An arginine on the target's surface stood out in the starting complex, where it formed salt bridges with two acidic binder side chains and also lay against two aromatic rings. The target was an RNA polymerase sigma-70 factor from Pedobacter hiemivivus, possibly a single domain of it, and the binder was a helical 75-residue minibinder.

Target sequence: MGQATDYKQLSDADLVILLREADRLAFTTIYDRYWALLFSHARKMVKDEEEARDVVQEVFIYLWNRIDEITITSTLSAYLYSSVRHKILNVIKRSKLREKYIDSLMAFEETDPDSSEDLIAKELATRIEDAIHQLPKKMRTVFELSRKTNLSHKLISEELEISENTIKKQINRALKMIKTRLATISTFLIPLLHFFYS

Starting binder: PTVEDLKELMLKFMSGPATKQGIRDIFNAMDELELTAEEAGDIFIEVLLDNLDKVKPKKIIMMQRIIQYYEFEQQ

Every structure and outcome here came from a model's prediction, and none from an experiment. Residues numbered up to 75 below belong to the binder, and higher numbers, including that arginine, Arg98, belong to the target. Each design was made from the best one so far, the template, and compared with it.

## Design 1

Arg65Lys with Gln68Trp was predicted to be neutral. Lys65 kept the backbone hydrogen bond to Tyr101 but lost Leu193, while Trp68 brought a ring against Tyr101. The starting binder remained the template.

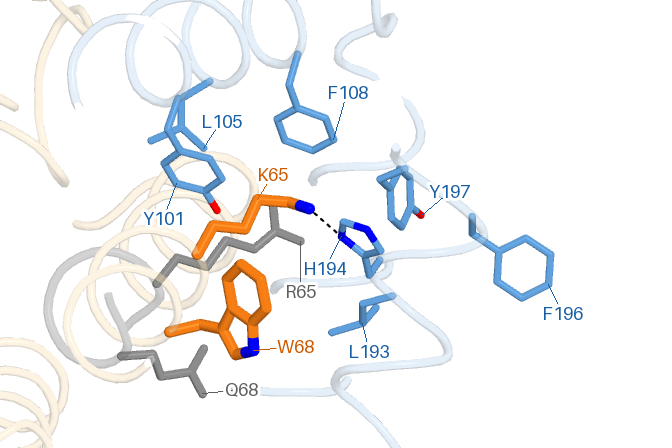
Arg65Lys and Gln68Trp near Tyr101 and Leu193, with old side chains gray, new ones orange and target residues blue. Dashes in these pictures mark polar contacts in a single prediction; only those that persist from model to model count as bonds in the text.

## Design 2

Met62Val and Gln64Met were expected to leave affinity unchanged. The shorter valine still reached Leu105, Phe108 and Glu109, so methionine's length seemed unnecessary. Met64 found no lasting partner.

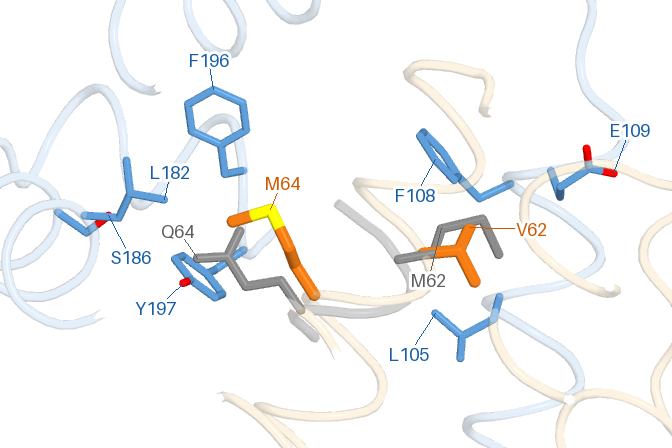
Met62Val and Gln64Met with Leu105, Phe108, Glu109 and Leu182.

## Design 3

No change in binding was predicted for Lys20Leu with Phe27Tyr. Leucine gave up the salt bridge to Asp103 but preserved lysine's contacts with Ile102 and Met106. Tyr27 lay against Arg98 and Ile102, as phenylalanine had.

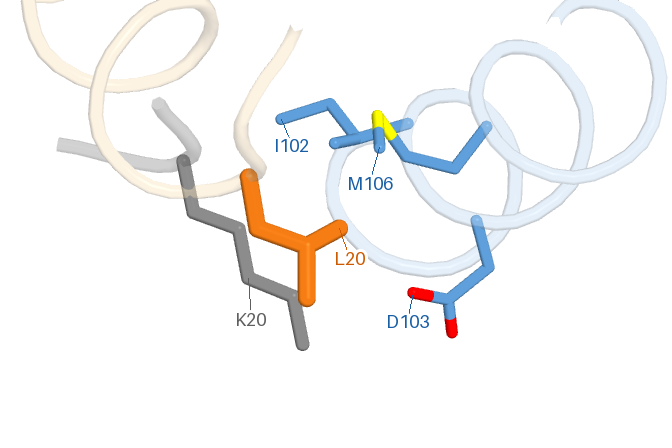
Lys20Leu beside Ile102, Asp103 and Met106.

## Design 4

Asp31Lys and Arg65Lys were together predicted to be neutral. Reversing the charge at 31 removed a salt bridge to Arg98, while Lys65 formed one with Glu117 and left Phe108 and Leu193. The gain may have offset the losses.

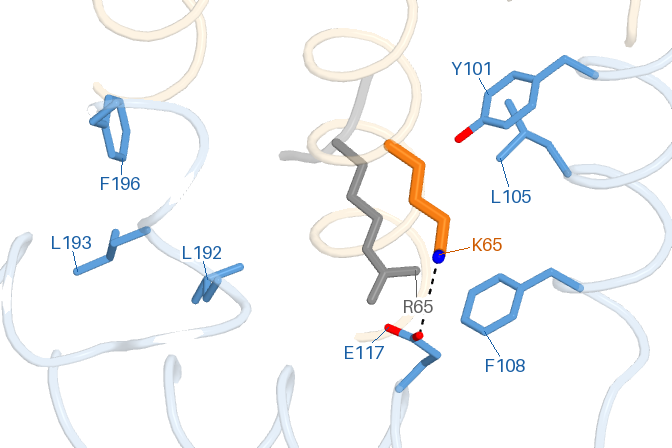
Arg65Lys among Tyr101, Leu105, Phe108 and Glu117.

## Design 5

Phe27Gly with Asn28Gln left predicted affinity about the same. Glycine removed the ring that had covered Arg98 and Ile102, and position 28 only grazed Arg98 before and after. The ring was apparently dispensable.

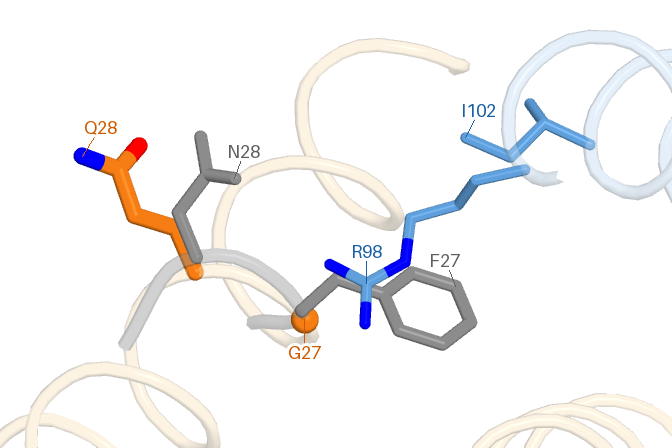
Phe27Gly and Asn28Gln near Arg98 and Ile102.

## Design 6

The swaps Leu49Asp and Gln68Tyr were predicted to be neutral. Position 49 abandoned hydrophobic Phe143, Leu175 and Ile178 for a salt bridge with Lys179, and Tyr68 met His194. The binder shifted, letting Asp53 reach Phe143 and Ser146, which perhaps compensated.

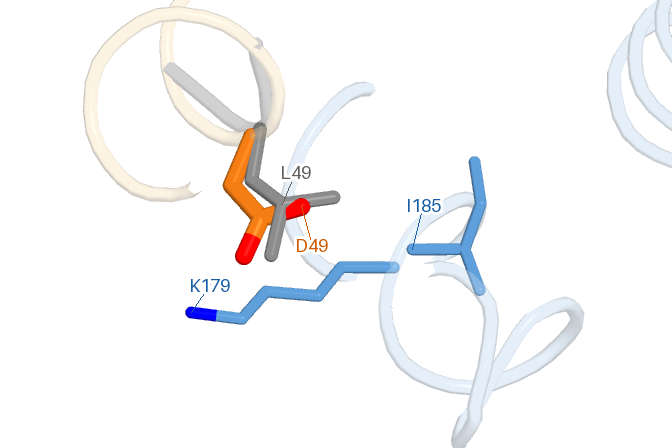
Leu49Asp with Lys179 and Ile185, the old binder superimposed on the new pose.

## Design 7

Leu49Ile with Leu52Ile was expected to enhance affinity. As the binder shifted, Ile49 kept Phe143 and Ile178 and exchanged Leu175 for Leu182, while Ile52 added Ala125 to its Ile128 contact. Isoleucine branches closer to the backbone than leucine and may have fitted this nonpolar patch better, though neither swap was tested alone. This design became the template.

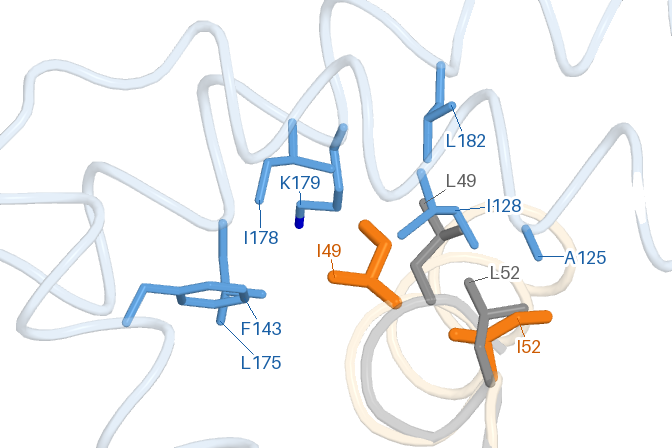
Leu49Ile and Leu52Ile against Ala125, Ile128, Phe143, Ile178 and Leu182, the old binder overlaid on the new pose.

## Design 8

Ile45Val and Leu48Ala were predicted to impair binding. Val45 gained contact with Lys179 and Leu182, but Ala48 no longer reached Leu124, and Ile52 lost Ala125. Thinner hydrophobic packing was a plausible cause, and the template stayed.

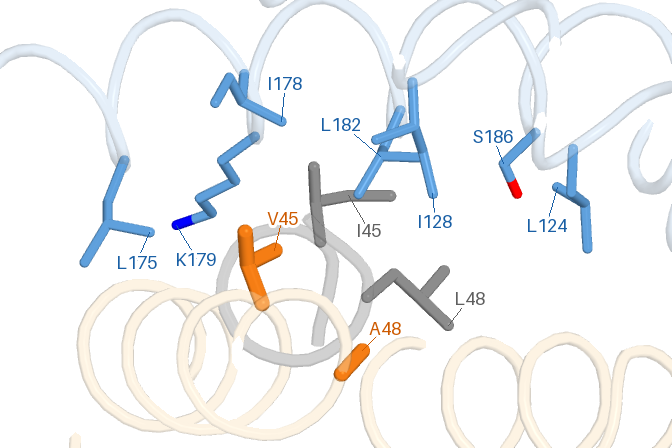
Ile45Val and Leu48Ala near Leu124, Lys179 and Leu182.

## Design 9

For Gln64Gly with Arg65Met, the prediction was neutral. Glycine surrendered the contacts with Ile190 and Leu193 that Gln64 made in this template. Met65 lost Tyr197 but retained Leu105, Phe108 and the backbone hydrogen bond to Tyr101, none of which required a charge.

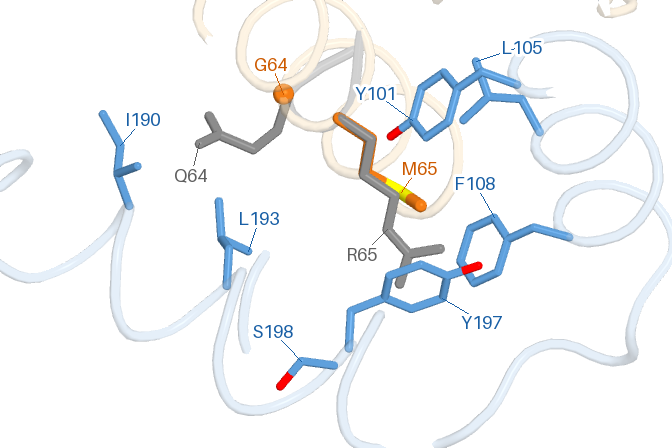
Gln64Gly and Arg65Met with Tyr101, Leu105, Phe108, Ile190 and Leu193.

## Design 10

Ile49Leu with Pro57Leu was expected to reduce affinity. The pose moved, and Leu49 kept only Leu182, losing Phe143 and Ile178. Leu57 touched Ala125 in place of Glu117 and Ala121. Either swap could have unseated the binder, and both were discarded.

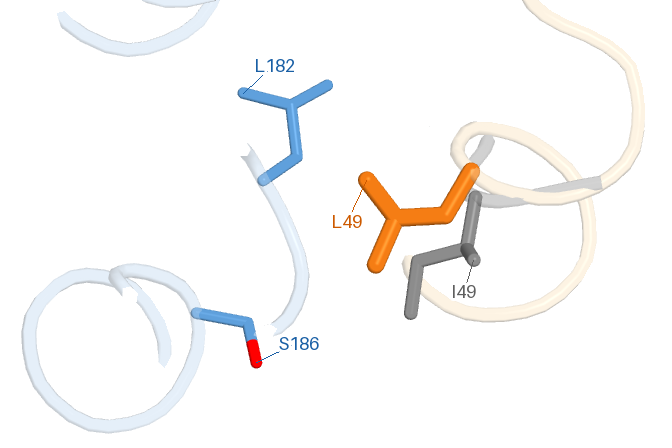
Ile49Leu near Leu182 and Ser186, with the old binder placed on the new pose.

## Design 11

Predicted binding held steady with Lys59Arg and Tyr69Arg. Arg59 added a salt bridge to its contact with Glu109. Arg69 stayed on Tyr101 but traded Arg98 for Leu97, possibly avoiding a like charge.

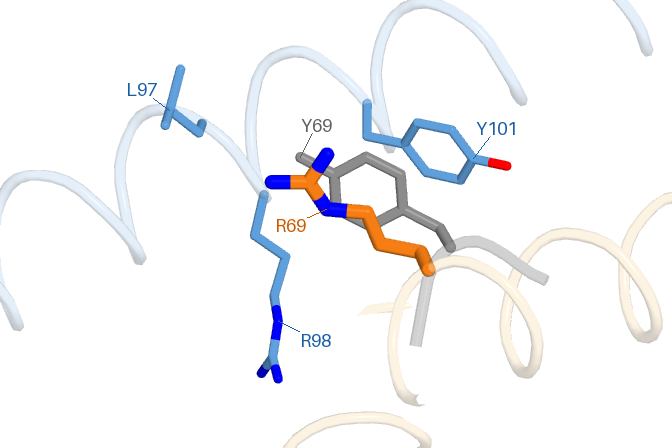
Tyr69Arg beside Leu97, Arg98 and Tyr101.

## Design 12

Lys20Leu and Gln68Glu were predicted to be neutral. Leu20 again kept Ile102 and Met106 while losing Asp103, suggesting that this salt bridge contributed little. Gln68 had only brushed His194, and glutamate made no stable contact.

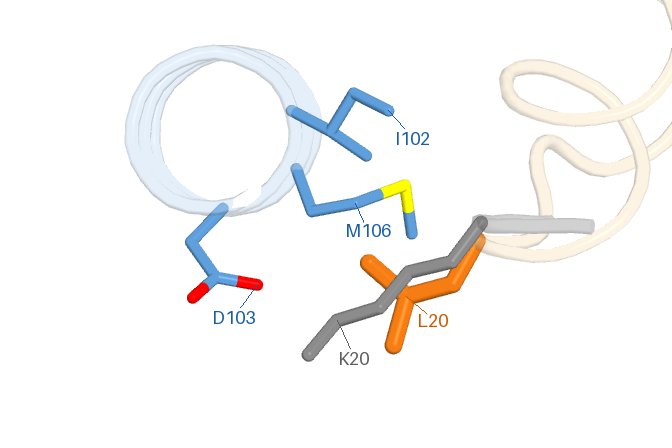
Lys20Leu with Ile102, Asp103 and Met106.

## Design 13

Ile66Val with Tyr69His was expected to have little effect on affinity. Valine loosened the contact with Leu105, and histidine kept Tyr101 but not Arg98. Both positions seemed to tolerate a smaller side chain.

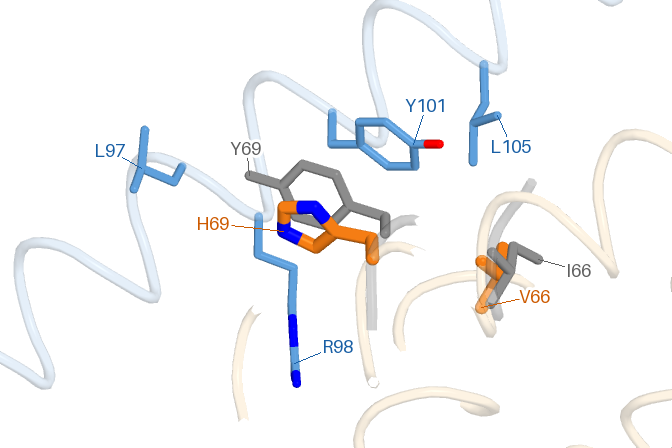
Ile66Val and Tyr69His near Arg98, Tyr101 and Leu105.

## Design 14

Leu48Val and Gln64Thr were predicted to be deleterious. Val48 only skimmed Leu124, where leucine had rested firmly, and Thr64 exchanged Ile190 and Leu193 for Leu189. Because glycine had been tolerated at 64, and design 8 had also shortened Leu48, position 48 was the likelier cause. The template was unchanged.

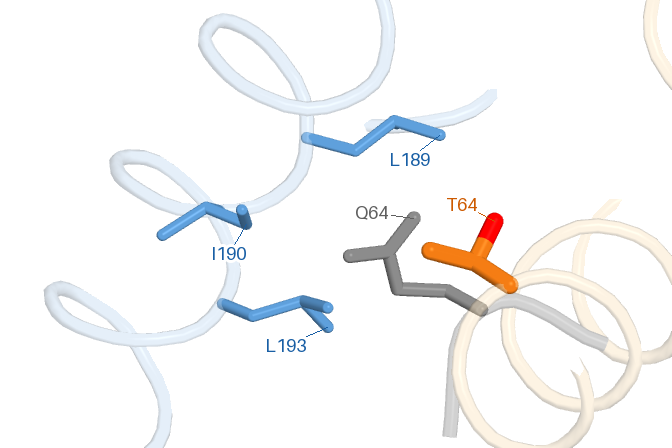
Gln64Thr near Leu189, Ile190 and Leu193.

## Design 15

Phe27Gln with Asp50Met was predicted to improve binding. Asp50 had hardly reached Phe143, Arg147 and Leu175, whereas methionine settled against all three. Gln27 kept Arg98 and lost Ile102. The long nonpolar side chain at 50 probably helped by extending the hydrophobic patch, although the swaps were not separated. This became the template.

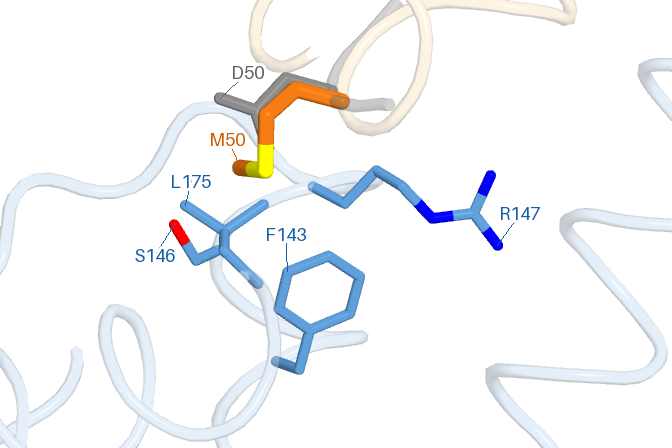
Asp50Met against Phe143, Arg147 and Leu175.

## Design 16

Gln68Asn and Tyr69Arg brought no predicted change in affinity. Asn68 made only glancing contact with Tyr197, and Arg69 kept Tyr101 while losing Arg98, as the earlier replacements of Tyr69 had.

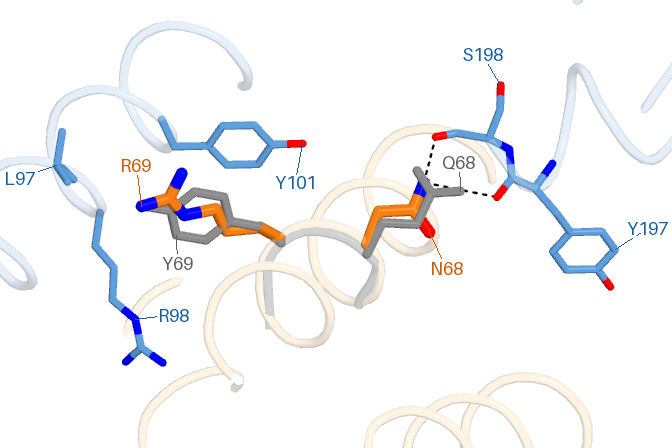
Gln68Asn and Tyr69Arg near Arg98, Tyr101 and Tyr197.

## Design 17

Lys59Arg with Arg65Met was predicted to be beneficial. Arg59 formed a salt bridge with Glu109, and Met65 kept Tyr101 and Leu105 while exchanging Phe108 for Tyr197, neighbors suited to a nonpolar chain. Elsewhere, Glu46 gained a salt bridge to Lys179. Each swap had appeared in a neutral pair on an earlier template, so the gain may have depended on their combination or surroundings. Both were kept.

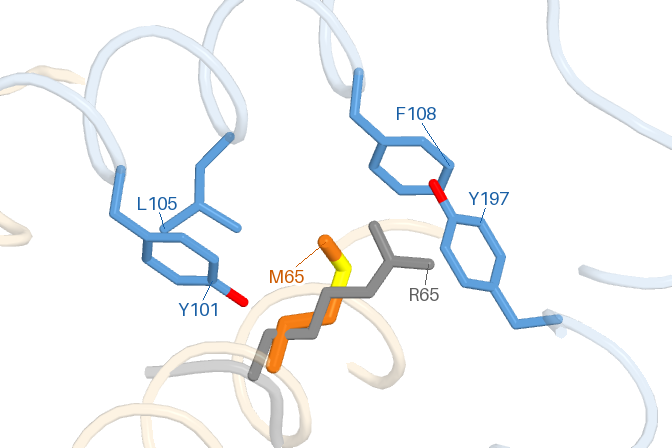
Arg65Met among Tyr101, Leu105, Phe108 and Tyr197.

## What the target wants

Design 17 was the best overall, with a confidently modelled interface and far better predicted binding than the start. It carried Phe27Gln, Leu49Ile, Asp50Met, Leu52Ile, Lys59Arg and Arg65Met.

Final binder: PTVEDLKELMLKFMSGPATKQGIRDIQNAMDELELTAEEAGDIFIEVLIMNIDKVKPKRIIMMQMIIQYYEFEQQ

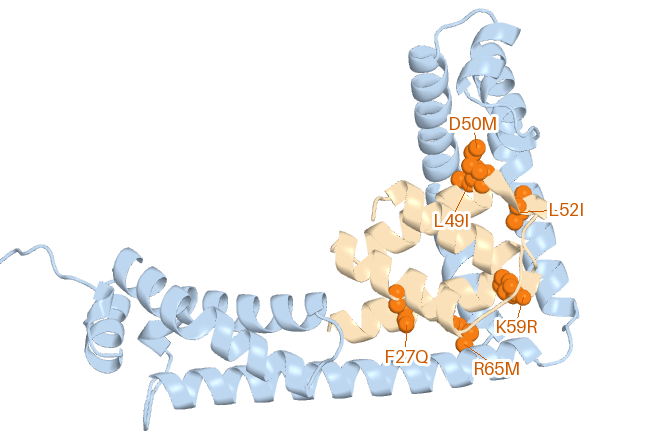
The final complex, with the target pale blue, the binder pale orange and side chains changed from the start as orange spheres.

The predictions favored hydrophobic side chains on the binder's third helix: isoleucine at 49 and 52 and methionine at 50, covering the target surface around Ile128, Phe143, Ile178 and Leu182, with leucine retained at 48. On the fourth helix, nonpolar Ile61, Met62, Met65 and Ile66 together covered Leu105, Phe108 and Tyr197.

Complementary charges surrounded these patches: Lys58 and Arg59 faced Glu117 and Glu109, Asp42 and Glu46 faced Lys179, and Asp31 and Glu73 faced Arg94 and Arg98. Individual salt bridges at 20 and 31 appeared expendable, and positions 27, 68 and 69 accepted varied side chains.

Since all swaps came in pairs, single-position preferences remained inferences. The predictions argued most consistently against shortening Leu48, and also against combining leucine at 49 with leucine in place of Pro57.